The target is a putative transposase, a YhgA-like domain-containing protein from Clostridiaceae.

Target sequence: MSKNVKKEMYHIHDKSYKDLYSKKEIAVDLLKNFVNKEFTKKLKPEDLTLVNKSYISSDYEESESDIVYKAKIGDTEAIFYILIEFQSRVDYRMPLRLLFYMCEILREFSKNEKHDKNDKSIKIPAVIPIVLYNGKEIWDVPTQLRNMFYNEEKFDSGVLNFTYDIFDVNNGFTKDELVNSKNVTAAIFLLDQKITPQEFLDRVKLIALFFDGLSNEELKAIKHWIKNTTEERLAVKSTEVLEASKEEVIKMVANNAFIIKEMEENAEKRGERIKAIEIAKNLLDVLDDETIAVKTGLSIEEIKKLRS

Starting minibinder sequence: FPSKEILKAIEEGENPNDLWIELMKYLLKNKDKITEEDKEEVKKIIKIFKKYDLVGKEAIETLKLFL

Every structure here, and every gain, loss or neutral effect, is a computational estimate rather than a measurement.

In the first trial, with the starting binder as the baseline, is M24Y likely to strengthen binding?

Prediction: No, it probably weakens it greatly. M24, on the binder's second helix, rests against the target's I250. With tyrosine there, the binder cannot be placed reliably on the target, so there are no new contacts to inspect. One inference is that a rigid, bulky ring does not fit where a flexible methionine does.

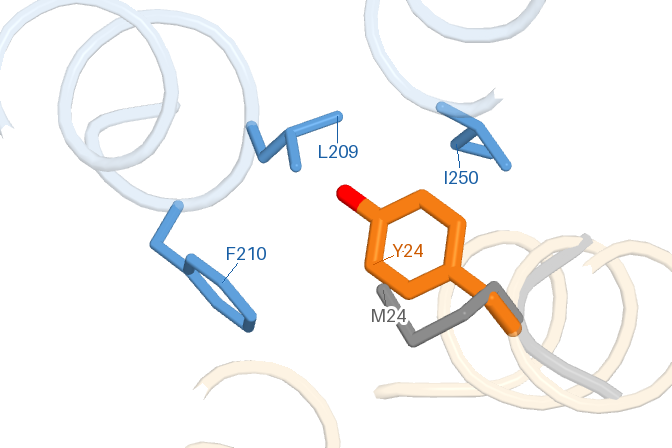
M24Y is laid onto the earlier pose near L209, F210 and I250, with the old side chain gray, the new one orange and target residues blue. These views use one predicted model apiece and draw its polar contacts as dashes; a bond that most other predictions lack is treated as absent in the text.

Is N17V+D53Q expected to be affinity-enhancing or affinity-reducing?

Prediction: Expected to be neither. On the second helix, N17 lies against the target's F258, whereas valine meets A254. In a binder loop, the backbone of D53 hydrogen-bonds to the target's K261, whereas glutamine finds no lasting partner. The binder's K31 also approaches the like-charged target residue K182. The swaps seem to rearrange contacts without net benefit, and neither is kept.

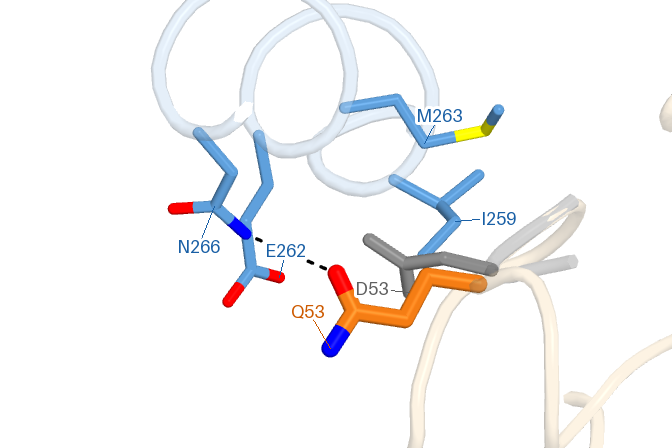
D53Q is shown near target residues I259, E262, M263 and N266, with the old binder laid onto the new pose.

Does N17M make the binder–target association less stable?

Prediction: No, stability is about the same. Like valine, methionine exchanges the target's F258 for A254, and the binder's T62 picks up a contact with the target's L206. A hydrophobic residue at position 17 appears merely to trade one partner for another, so the baseline stands.

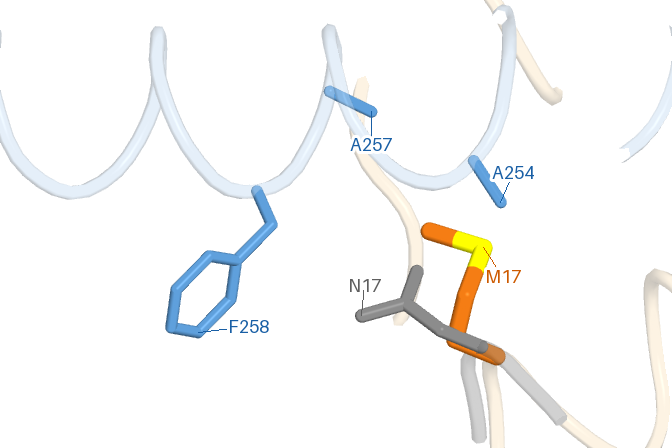
N17M is shown with target residues A254, A257 and F258.

How does D53Y+L65I affect the binder's recognition of the target?

Prediction: Recognition looks essentially the same. On the fourth helix, isoleucine touches the target's V179, L206 and F210 just as leucine does, as one might expect of two hydrophobic isomers. Tyrosine at 53 gives up the backbone hydrogen bond to K261 and makes no stable contact in return. Both swaps are set aside.

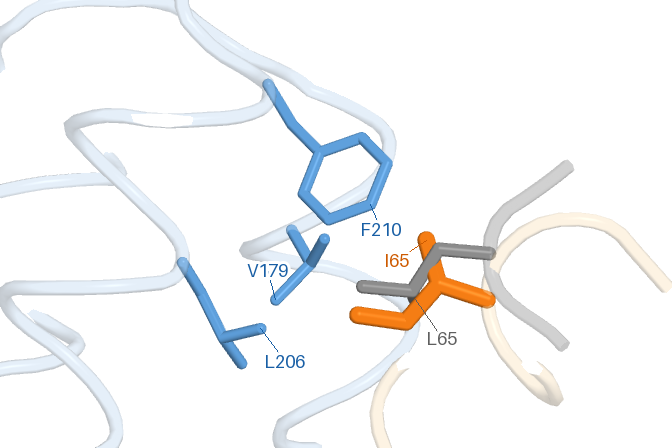
L65I is shown with target residues V179, L206 and F210.

Is D53E likely to strengthen binding?

Prediction: No, probably neutral. Glutamate keeps the negative charge on a longer side chain, but the loop residue no longer holds the target's K261. Because this swap comes alone, it suggests that the backbone hydrogen bond contributes little in this design. D53 stays.

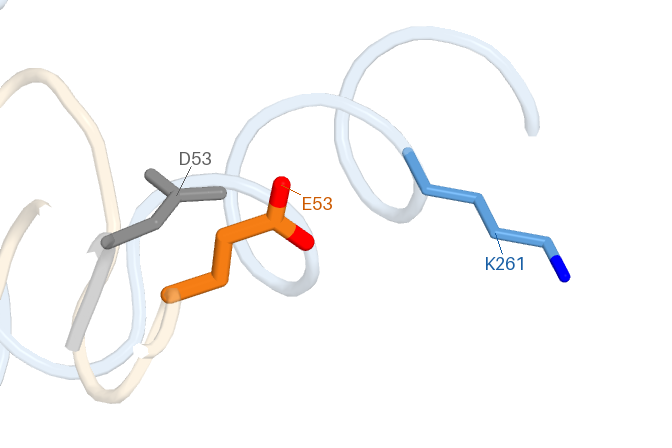
D53E is shown with the target's K261.

Should we expect L54W to enhance affinity or reduce it?

Prediction: Neither. L54, in the same binder loop, has no persistent contact with the target, and even tryptophan only grazes K261. A large hydrophobic side chain generally needs a surface to bury itself against, and this one seems to find little. The baseline is unchanged.

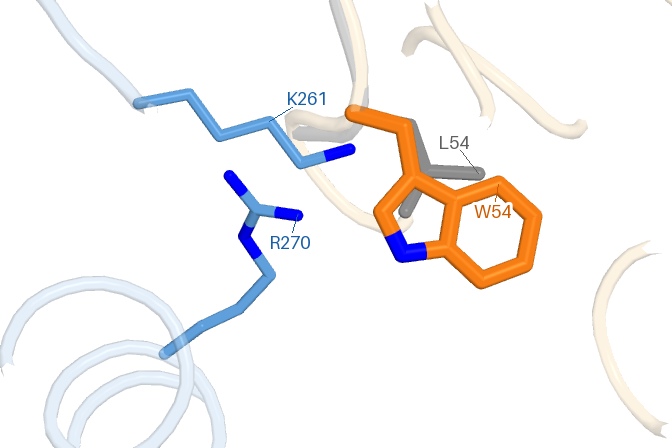
L54W is shown near target residues K261 and R270, with the old binder laid onto the new pose.

Does L28I+D53M make the association less stable?

Prediction: Yes, it becomes much less stable. L28, on the second helix, sits against the target's hydrophobic L209, F210 and I250, and the variant has no dependable bound arrangement. Since other swaps at 53 are tolerated, suspicion falls on isoleucine, whose branch near the backbone may fit this patch poorly. The trial does not separate the two swaps, however, and both are dropped.

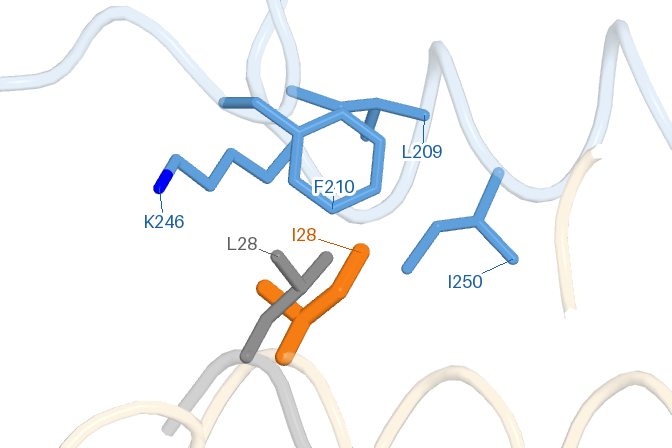
L28I is shown with target residues L209, F210, K246 and I250.

What does W20K do to recognition of the target?

Prediction: Recognition suffers. W20, on the second helix, covers the target's I250, V253 and A254. With lysine, the binder's placement becomes uncertain. A slender, charged side chain is plausibly a poor substitute for a broad ring over nonpolar surface, and W20 remains.

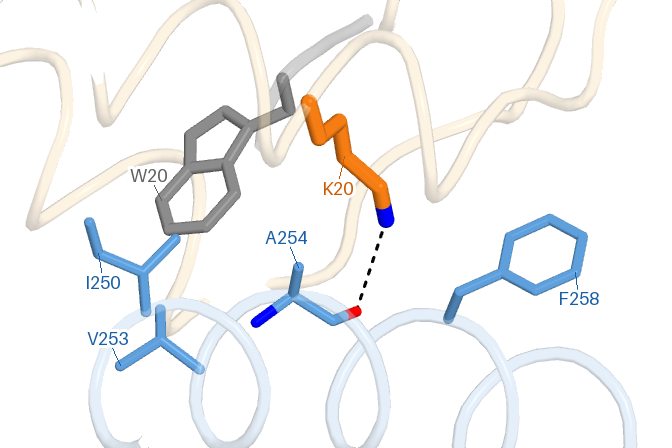
W20K is shown with target residues I250, V253, A254 and F258.

Is L54M likely to make binding stronger?

Prediction: No, probably neutral. Neither leucine nor methionine engages the target consistently from this loop position. Taken with the tryptophan result, this suggests that exchanging hydrophobic residues at 54 offers little. The starting design is still the baseline.

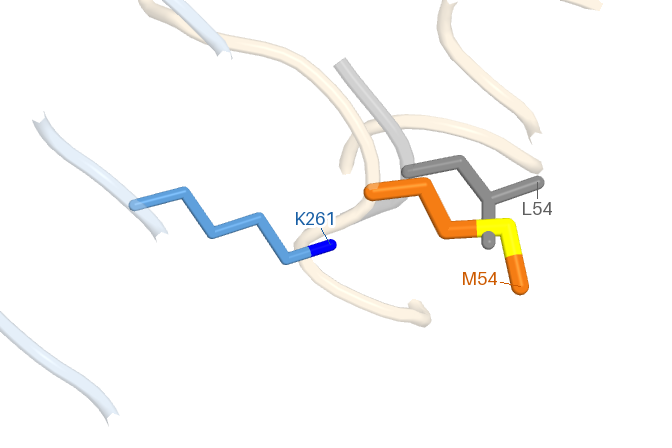
L54M is shown with the target's K261.

Is W20Y+D53G expected to raise affinity or lower it?

Prediction: Expected to do neither. Tyrosine retains the target's V253 and A254 but lets go of I250, and glycine loses the hydrogen bond to K261. The binder shifts, so that its N17 touches A254 and hydrogen-bonds to N255, while its I21 reaches K251. These gains may offset the losses, and an aromatic ring at 20 seems to serve where lysine does not. Neither swap is adopted.

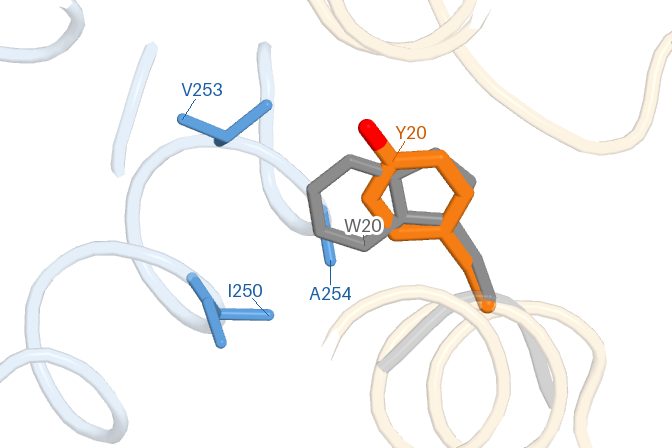
W20Y is shown near target residues I250, V253 and A254, with the old binder laid onto the new pose.

Does A59M destabilise the association?

Prediction: No, the association becomes more stable. A59, on the fourth helix, only brushes the target's V253, whereas methionine extends to A254 and A257. The longer nonpolar side chain probably fills space left open over these small residues. The gain comes even though the binder's D53 now lies near the similarly negative E265 of the target. A59M enters the baseline.

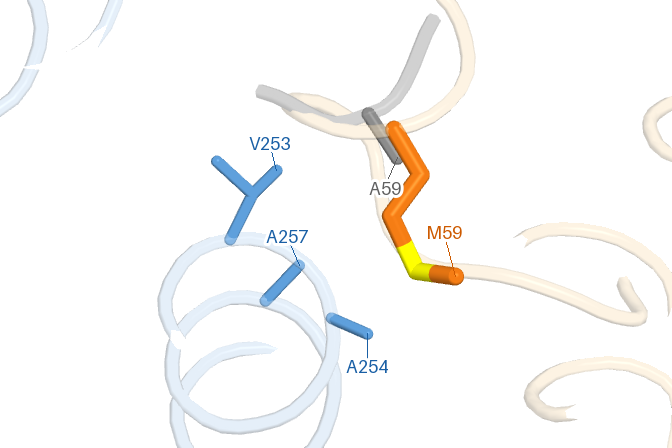
A59M is shown with target residues V253, A254 and A257.

With M59 in place, how does T62F change recognition?

Prediction: Recognition looks essentially the same. T62, on the fourth helix, contacts the target's F210, and phenylalanine adds K205, L206, L209 and V253. Meanwhile the binder's L65 loses V179. That loss may cancel some benefit, but the contacts do not fully explain why so much added packing yields no gain. T62 is retained.

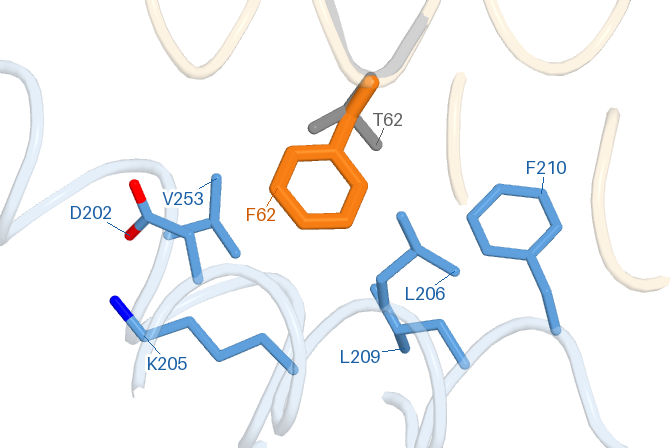
T62F is shown with target residues D202, K205, L206, L209, F210 and V253.

Is M59F+L65G likely to strengthen binding?

Prediction: No, it probably weakens it severely. Phenylalanine keeps the target's A254 and A257 and adds V253, but glycine surrenders leucine's packing against V179, L206 and F210, merely skimming K182 and F210. The binder's L28 trades F210 for K246, and D53 loses its hydrogen bond and salt bridge to K261. New salt bridges, from binder K57 and E61 to target E199 and K175 respectively, do not compensate.

Glycine removes a hydrophobic side chain and tends to destabilise helices, making it the likelier cause, though neither swap is tested alone. The baseline keeps M59 and L65.

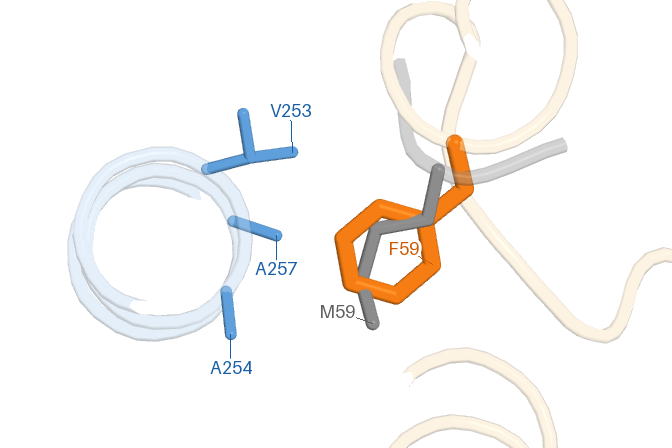
M59F is shown with target residues V253, A254 and A257.

Is E58L expected to be affinity-enhancing or affinity-reducing?

Prediction: Expected to be enhancing. E58, on the fourth helix, forms a salt bridge with the target's K205, hydrogen-bonds to N256 and touches V253, but it also presses against the negative D202. Leucine gives up the polar bonds and nestles against D202, K205, L206 and V253. Relief of repulsion and better nonpolar packing may both contribute.

Elsewhere, the binder's N17 gains a hydrogen bond to the backbone of A254 and its E61 pairs with K175. Its M59 loses A257, while D53 loses both the K261 salt bridge and its closeness to E265. E58L joins A59M in the baseline.

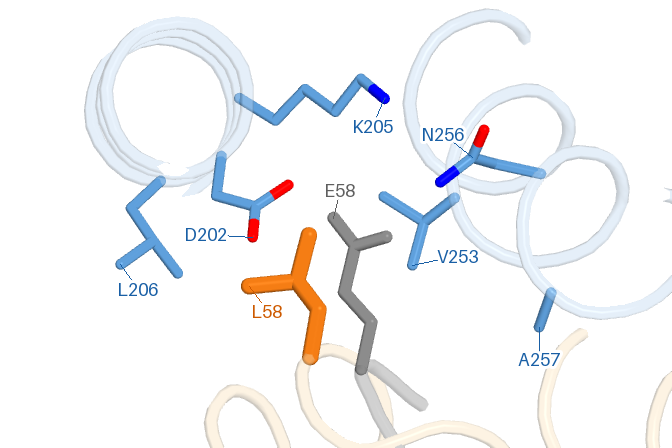
E58L is shown with target residues D202, K205, L206, V253, N256 and A257.

Does L58Q make the association less stable?

Prediction: Yes, it becomes less stable. Glutamine still touches the target's D202 and V253 and hydrogen-bonds to the D202 backbone, but it lacks leucine's contacts with K205 and L206. The binder's N17 also loses its bond to A254. Since glutamine is uncharged too, leucine's advantage appears to involve hydrophobic packing beyond the simple removal of a charge. L58 stays.

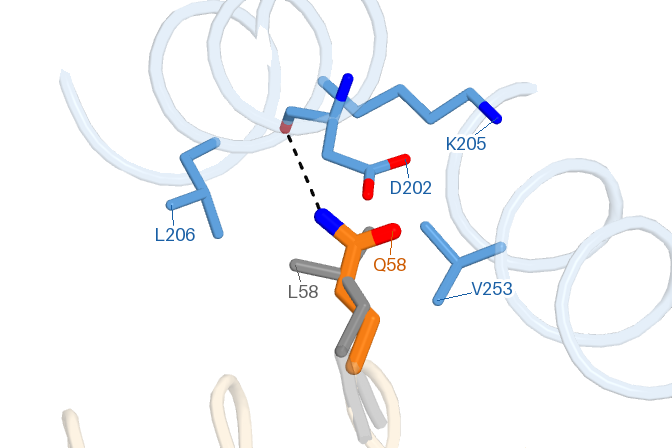
L58Q is shown with target residues D202, K205, L206 and V253.

What effect does L28F+L65Y have on how well the binder recognises the target?

Prediction: Recognition improves. In this baseline, L28 contacts the target's F210 and I250, and phenylalanine extends that to L209 and K246. L65 contacts V179 and F210, and tyrosine adds L206 and D176, with a hydrogen bond to the latter. The binder's D53 regains its salt bridge with K261, and M59 picks up V253.

Both rings plausibly cover more of the hydrophobic surface around F210, with tyrosine also suiting its polar edge. Their separate contributions are unknown, and both are carried into the baseline.

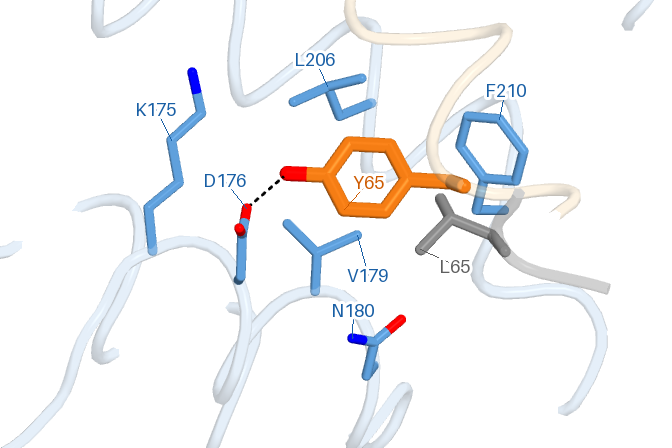
L65Y is shown with target residues K175, D176, V179, N180, L206 and F210.

Is F66Y likely to strengthen binding?

Prediction: No, it probably weakens it. Either ring, at the end of the fourth helix, lies against the target's F210. With tyrosine, however, the binder's F28 loses L209 and F210, and D53 loses its salt bridge to K261. The added hydroxyl gains no hydrogen bond to the target and may disturb the neighbouring nonpolar packing. F66 is kept.

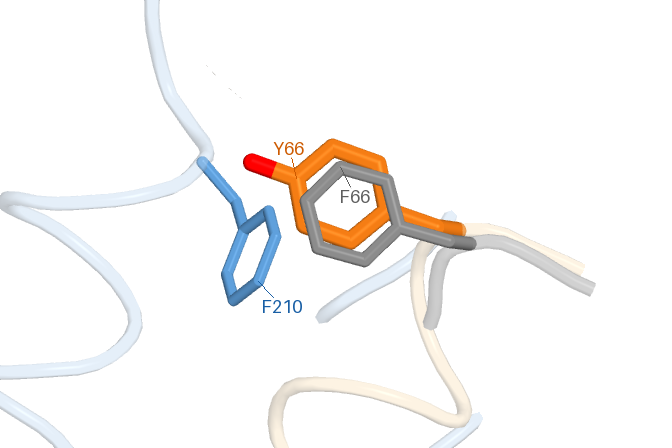
F66Y is shown with the target's F210.

The best design overall carries L28F+E58L+A59M+L65Y and is predicted to bind far better than the starting one, with a confidently modelled interface.

Final sequence: FPSKEILKAIEEGENPNDLWIELMKYLFKNKDKITEEDKEEVKKIIKIFKKYDLVGKLMIETLKYFL

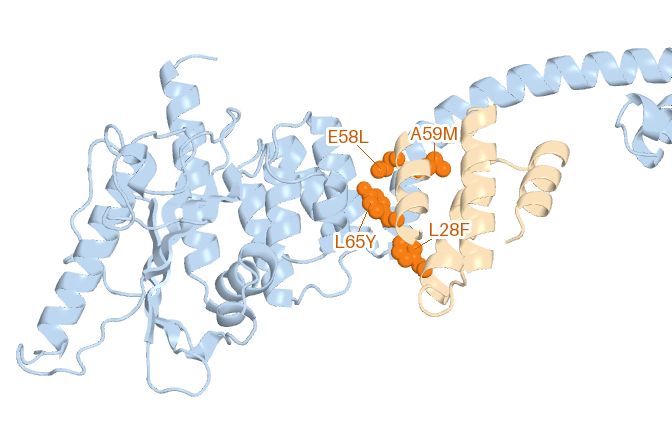
The whole final complex is shown with the target pale blue, the binder pale orange and the side chains that differ from the start as orange spheres.

What, then, does this target want from a binder? The predictions favour hydrophobic coverage of its L206, L209, F210, I250, V253 and A254, supplied by the binder's second and fourth helices. On the second, that means an aromatic ring at 20 and methionine at 24, supported by the unchanged I21. On the fourth, it means leucine at 58, methionine at 59 and phenylalanine at 66. Phenylalanine at 28 and tyrosine at 65 are favoured as a pair. Around this core, binder K25, K31 and E61 form modelled salt bridges with target E247, D212 and K175, although no trial tests their worth.

The swaps tried at 17, 53, 54 and 62 show no predicted gain. The predictions argue against tyrosine at 24 or 66, lysine at 20, and glutamate or glutamine at 58, and, less certainly because they come in paired swaps, against isoleucine at 28 and glycine at 65. Above all, they favour nonpolar side chains shaped to fit the centre of the site, with polar groups placed where the target offers a partner.